# Side-chain swaps in a nanobody against a bacterial CSD protein

The target was a bacterial CSD domain-containing protein.

Target sequence: MSDVKIDGTVKWFNPRKGYGFIATPDGRDIFVHYSSISGDGYKTLAEGDSVIFDIVEGDKGLRAENVIPKSASTTEEPVTEEQATEEVES

Starting nanobody, numbered sequentially along the chain: QVQLQESGGGLVQPGGSLRLSCTASESLFDMSPIGWYRQISGKERELVARIWGDGSNIDYSDSVKGRFTITRDNTKNTVYLQMNSLKRGDTAVYYCNAALPSGYGYDTIWGQGTQVTVSS

Structure prediction before any mutation:
Amino acid sequence: MSDVKIDGTVKWFNPRKGYGFIATPDGRDIFVHYSSISGDGYKTLAEGDSVIFDIVEGDKGLRAENVIPKSASTTEEPVTEEQATEEVES
Amino acid sequence: QVQLQESGGGLVQPGGSLRLSCTASESLFDMSPIGWYRQISGKERELVARIWGDGSNIDYSDSVKGRFTITRDNTKNTVYLQMNSLKRGDTAVYYCNAALPSGYGYDTIWGQGTQVTVSS
């Protein structure tokens, strides 16, 4: 079982190039590609973000996968006002 | 192929200063992090200072904080390590390295090293 989630802090992320590095508490810097960021919408990270993620071994060494912000930096919009309320008449 | 060349090492008295240079054979823009490591004789190579991106985030080891400063000059493809208040314990071979993104990962590039000797 090698899927233990790891806490980390984004050291740097280049949104134009789609990659960066996440620092672990044990002093490693783990490569992250934008495609490994979980969530809806715009997949990016900001320097200083707290994240949780998996470490996997790839062809060029360790990389992060399933990267999730620990604290919601983006609140998901309420969806309670779905179109159902628009059908009040008719 | 990207290459790194260190320079600026030498012999200096305790309390003295040196500036190391690490010049890349290509543009620095795609390289992050870029850093200095040192190997004290009989010990494993250790981080000294590391600069991320365009310089907004910098790591220093505790042993050099307040004495060493890392900077980068993209117009010269060079990263500098200004070493002040040098101590005998700073004697080491200093290596420059950089990470270059490659596919779904990155390559690490090392220079050949430059000797710094602090002795009276």

All structures and effects on binding below were computed, so they are plausible estimates rather than measurements.

## Trial 1

Ala99 to Val and Tyr106 to Phe were made together in the binder's CDR3. The starting design, the first incumbent, had no reliable placement on the target, so its contacts were unknown. Predicted binding was essentially unchanged, and neither swap was kept. Making both side chains more hydrophobic left the placement uncertain.

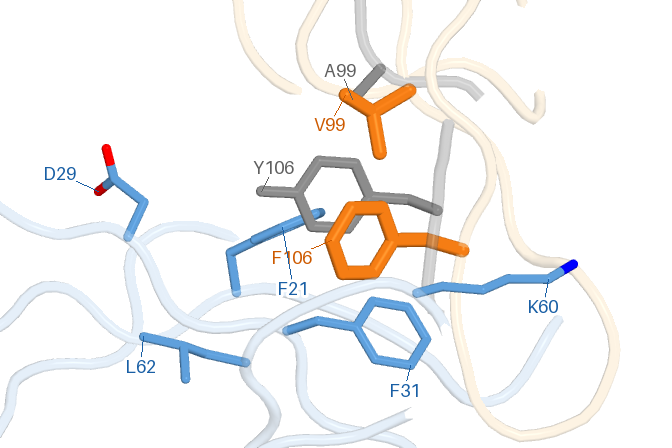
Ala99 to Val and Tyr106 to Phe, with old side chains in gray, new ones in orange, and target residues including Phe21, Phe31 and Lys60 in blue. Dashes in these pictures mark polar contacts in a single prediction; the text follows the consensus of the predictions, so the two can differ.

## Trial 2

Asp30 to Leu in CDR1 was paired with Gly105 to Leu in CDR3, both at positions without known partners. The modelled interaction got weaker, and the pair was discarded. No dependable pose emerged to show whether losing a charge or a flexible glycine mattered.

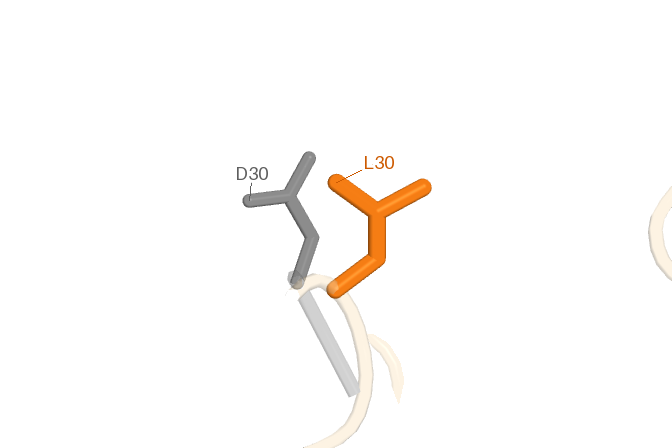
Asp30 to Leu, with the old binder laid onto the new pose and no target residue near enough to draw.

## Trial 3

Ser32 to Arg in CDR1 and Asn57 to Tyr in CDR2 enlarged two small polar residues whose contacts were undefined. Together they were predicted to be deleterious, so the incumbent stayed. The binder's position remained too uncertain to suggest a cause.

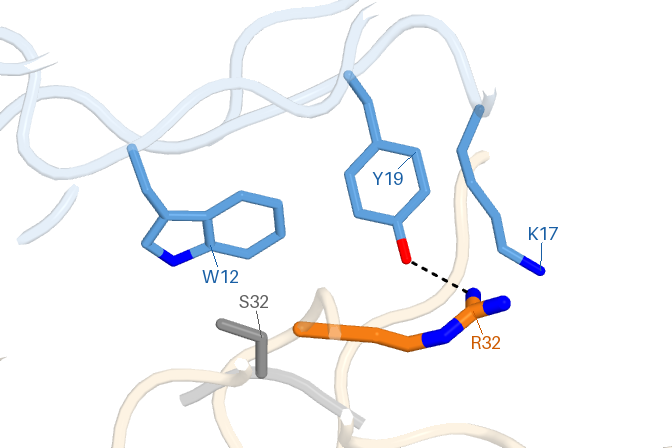
Ser32 to Arg, with target Trp12, Lys17 and Tyr19.

## Trial 4

Ser56 to Tyr put an aromatic ring at a CDR2 position with no established contact. The swap was predicted to be neutral and was dropped. The tyrosine found no consistent partner, which may explain its lack of effect.

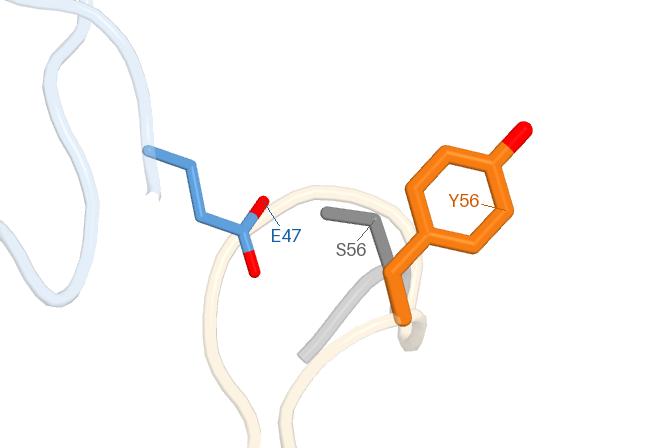
Ser56 to Tyr, with target Glu47.

## Trial 5

Ser32 to Phe replaced the CDR1 serine, whose partners were still unknown. Predicted binding stayed about the same, as did the choice of incumbent. The new ring only grazed target Tyr19, probably burying too little surface to matter.

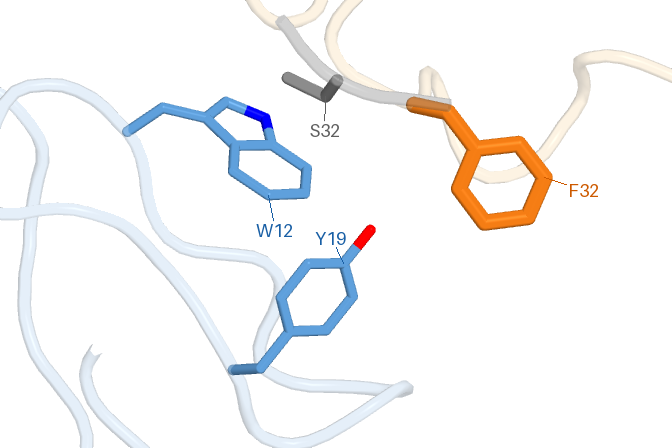
Ser32 to Phe, with target Trp12 and Tyr19.

## Trial 6

Tyr104 to Lys exchanged a CDR3 ring with no assigned contacts for a flexible, positive side chain. The modelled interaction was about as strong as before, and the swap was not retained. The lysine lay against target His33, but that contact alone seemed insufficient to help.

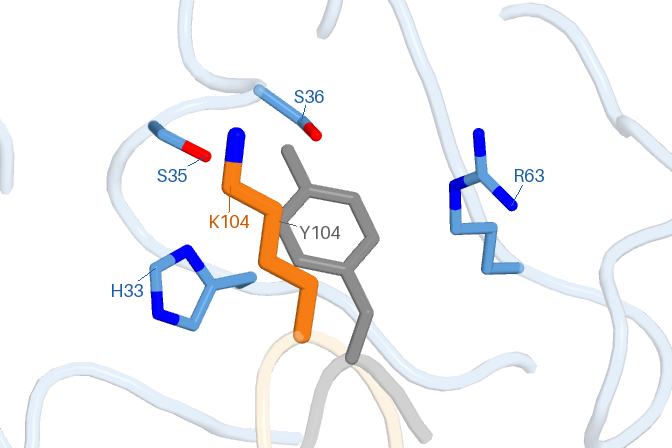
Tyr104 to Lys, with target His33, Ser35, Ser36 and Arg63.

## Trial 7

Pro33 to Tyr removed a CDR1 proline whose contacts could not be assigned. This was predicted to destabilize the complex, so the proline stayed. The loop may have needed its rigidity or small size, though there was no trustworthy pose to confirm this.

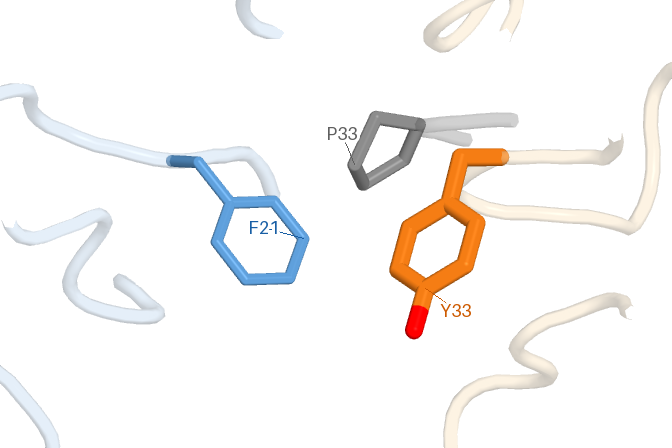
Pro33 to Tyr, with target Phe21.

## Trial 8

Ala99 to Arg and Tyr104 to Met changed two CDR3 residues with no defined partners in the incumbent. Predicted binding was improved, and this design became the incumbent.

The binder now had a defined pose, with Arg99 resting on target Phe21 and Met104 against target His33 and Arg63. Arginine can lie flat on an aromatic ring, while methionine can mold itself to its neighbors without adding charge. Either or both could have produced the gain.

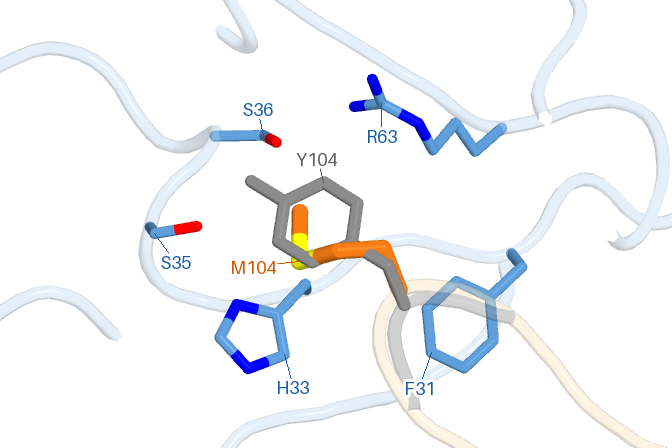
Tyr104 to Met, with target residues including Phe31, His33 and Arg63.

## Trial 9

Ser32 to Thr was combined with Met104 to Arg. The serine had touched target Trp12, and the methionine target His33 and Arg63. The pair was predicted to be deleterious and was rejected.

The pose became uncertain again. A positive charge beside target Arg63 may have been unfavorable, although lysine at 104 had been tolerated in the starting design, and the branched threonine could also have contributed.

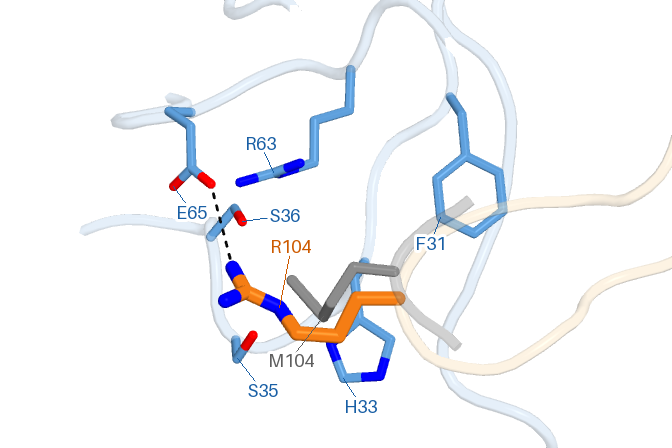
Met104 to Arg, with target residues including His33, Arg63 and Glu65.

## Trial 10

Asn57 to Met altered a CDR2 residue that had hydrogen-bonded to the backbone of target Lys11 and to target Glu47, against which it also packed. Predicted binding was reduced, and the incumbent stood.

Methionine leaned on target Lys11 but made neither hydrogen bond. A new bond from binder Ser56 to target Glu47 apparently did not compensate. Because this swap came alone, it suggested that the site favored a small amide able to both donate and accept hydrogen bonds.

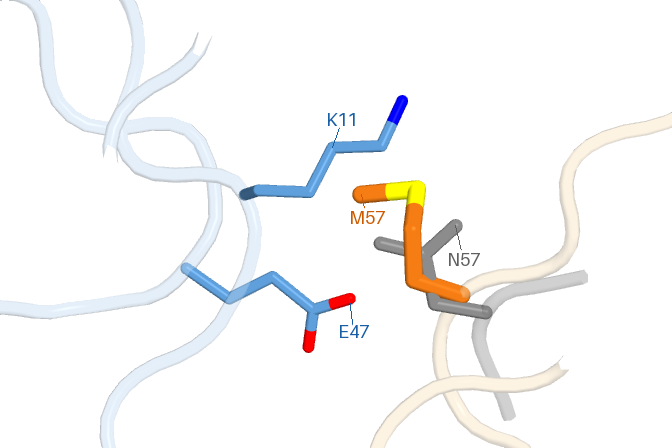
Asn57 to Met, with target Lys11 and Glu47.

## Trial 11

Ser102 to Lys and Met104 to Ser were tried together in CDR3. Ser102 had hydrogen-bonded to target Lys60, while Met104 had contacted target His33 and Arg63. The modelled interaction got much weaker, and both swaps were discarded.

The binder could no longer be placed reliably. The new lysine may have been repelled by target Lys60, and serine was probably too short to replace methionine's packing, but the two effects could not be separated.

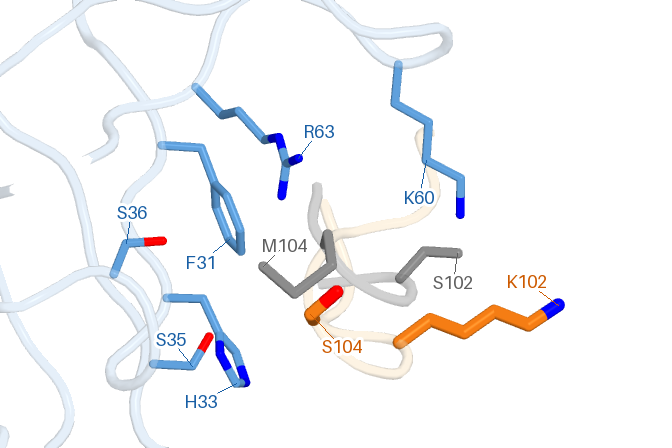
Ser102 to Lys and Met104 to Ser, with target residues including His33, Lys60 and Arg63.

## Trial 12

Phe29 to Asp in CDR1 accompanied Gly103 to Thr in CDR3. The phenylalanine had rested against target Arg16, and the glycine had brushed target Phe31 and His33. The swaps were predicted to stabilize the complex, giving a new incumbent.

Binder Asp29 had no persistent contact, while Thr103 packed against target His33. Binder Pro101 gained contact with target Trp12 and a backbone hydrogen bond to target Tyr19, and binder Ser56 bonded to target Glu47. In exchange, the binder lost the hydrogen bonds from its Asp30 backbone to target Tyr19 and from Ser102 to target Lys60, along with Met104's contact with target His33. This trial alone could not credit either swap.

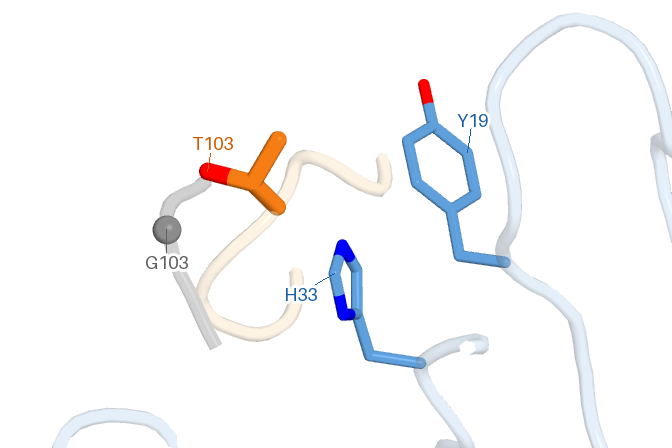
Gly103 to Thr, with target Tyr19 and His33.

## Trial 13

Thr103 to Gly removed the side chain lying on target His33 while leaving binder Asp29 in place. The reversal was predicted to be beneficial and was carried forward.

Glycine again only skimmed target Phe31 and His33. Binder Ser102 regained target Lys60 and binder Met104 regained target His33, while the recent Ser56 and Pro101 contacts disappeared. Glycine probably gave its neighbors room to settle.

This incumbent differed from that of trial 8 only by Phe29 to Asp, which isolated that swap as favorable. Direct contacts did not explain why, though longer-range attraction to target Arg16 and Lys17 was possible. A successful pair had thus concealed an unhelpful member.

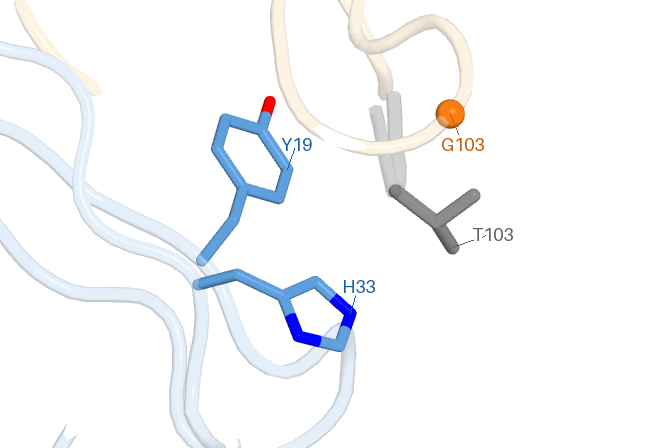
Thr103 to Gly, with target Tyr19 and His33.

## Trial 14

Ser32 to Pro in CDR1 was paired with Ile58 to Glu in CDR2. The serine had sat against target Trp12, and the isoleucine had no regular partner. The modelled interaction got stronger, and both swaps entered the incumbent.

Pro32 touched target Trp12 and Tyr19 only lightly, and Glu58 made no lasting contact. However, binder Pro33 now packed against target Trp12 and Phe21, and the backbone of binder Asp30 hydrogen-bonded to target Asn14. A salt bridge between binder Arg50 and target Asp29 was lost. Proline may have held CDR1 in a better-fitting shape, but a contribution from Glu58 could not be excluded.

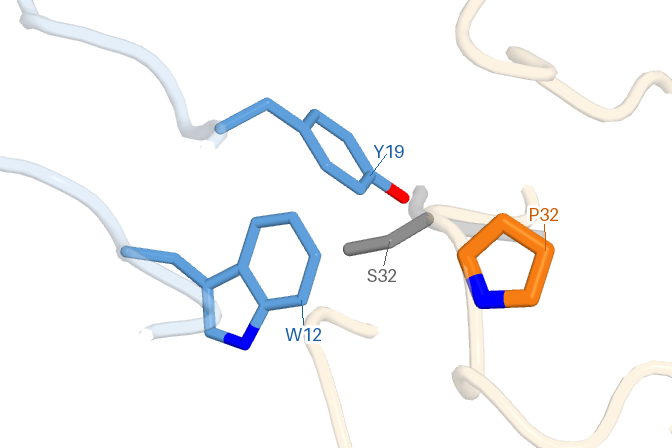
Ser32 to Pro, with target Trp12 and Tyr19.

## Trial 15

Ile34 to Met in CDR1 and Asp54 to Gly in CDR2 changed residues that had not consistently touched the target. The pair was predicted to be neutral and was not adopted. Neither replacement engaged the target, and the salt bridge from binder Arg50 to target Asp29 returned without evident benefit.

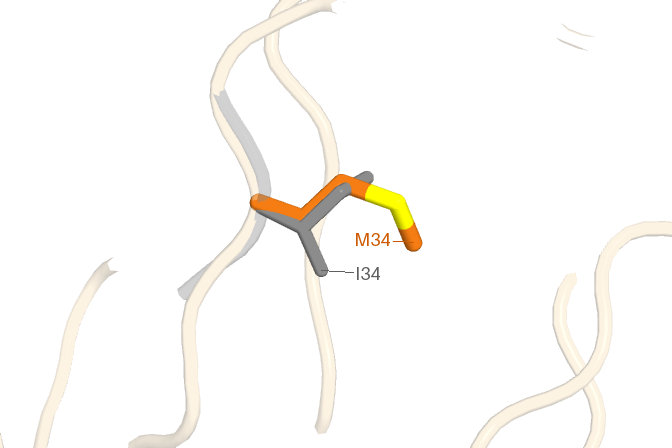
Ile34 to Met, with no target residue near enough to draw.

## Trial 16

Met104 to Phe and Tyr106 to Leu were made in CDR3. The methionine had contacted target His33 and Arg63, and the tyrosine target Phe21 and Phe31. Predicted binding was sharply reduced, so the incumbent remained.

Phe104 still reached target His33 but no longer Arg63, while Leu106 touched both target phenylalanines. A rigid ring may have fitted less well at 104, and leucine may have been a poor substitute for ring-to-ring packing at 106. The modest change in contacts did not fully explain so large a drop.

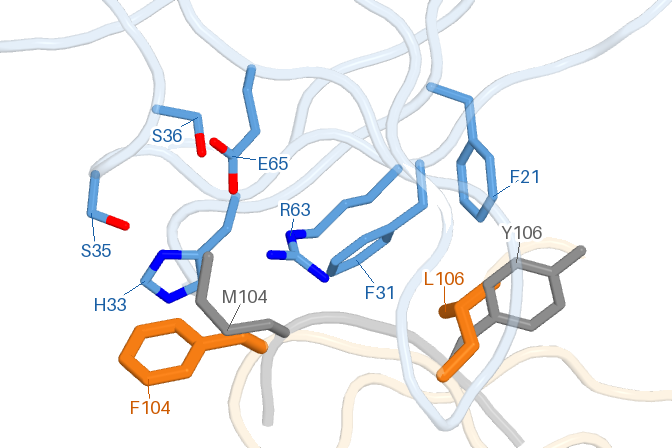
Met104 to Phe and Tyr106 to Leu, with target residues including Phe21, Phe31, His33 and Arg63.

## What the predictions favored

The best design came from trial 14 and carried Phe29 to Asp, Ser32 to Pro, Ile58 to Glu, Ala99 to Arg and Tyr104 to Met. Its predicted binding was greatly improved over the start, although its interface was modelled with only moderate confidence.

Final sequence: QVQLQESGGGLVQPGGSLRLSCTASESLDDMPPIGWYRQISGKERELVARIWGDGSNEDYSDSVKGRFTITRDNTKNTVYLQMNSLKRGDTAVYYCNARLPSGMGYDTIWGQGTQVTVSS

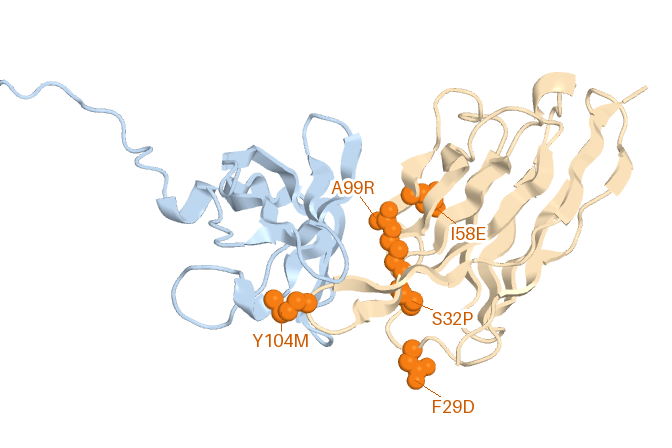
The whole final complex, with the target in pale blue, the binder in pale orange and side chains that differ from the start as orange spheres.

The predictions favored covering the target's exposed aromatic residues with rings and long side chains. Binder Pro33 and Trp52 lay on target Trp12 and Phe21, binder Arg99 on target Phe21, binder Pro101 on target Tyr19, and binder Tyr106 on target Phe21 and Phe31. Target His33 and Arg63 appeared best served by a flexible, uncharged methionine at binder position 104, with glycine just before it.

Polar partners completed the interface. Binder Asn57 hydrogen-bonded to target Lys11 and Glu47, and the binder's Asp30 backbone to target Asn14. Binder Asp59 and Asp107 formed salt bridges with target Lys11 and Lys60 respectively, with binder Ser102 also bonding to the latter. Aspartate was preferred over phenylalanine at binder position 29 despite lacking a steady contact.

Single swaps in the binder argued against tyrosine at 33, methionine at 57 and threonine at 103. Paired swaps argued, less conclusively, against positive charges facing target Lys60 or Arg63, a tiny or aromatic residue at binder position 104, and giving up the ring at binder position 106.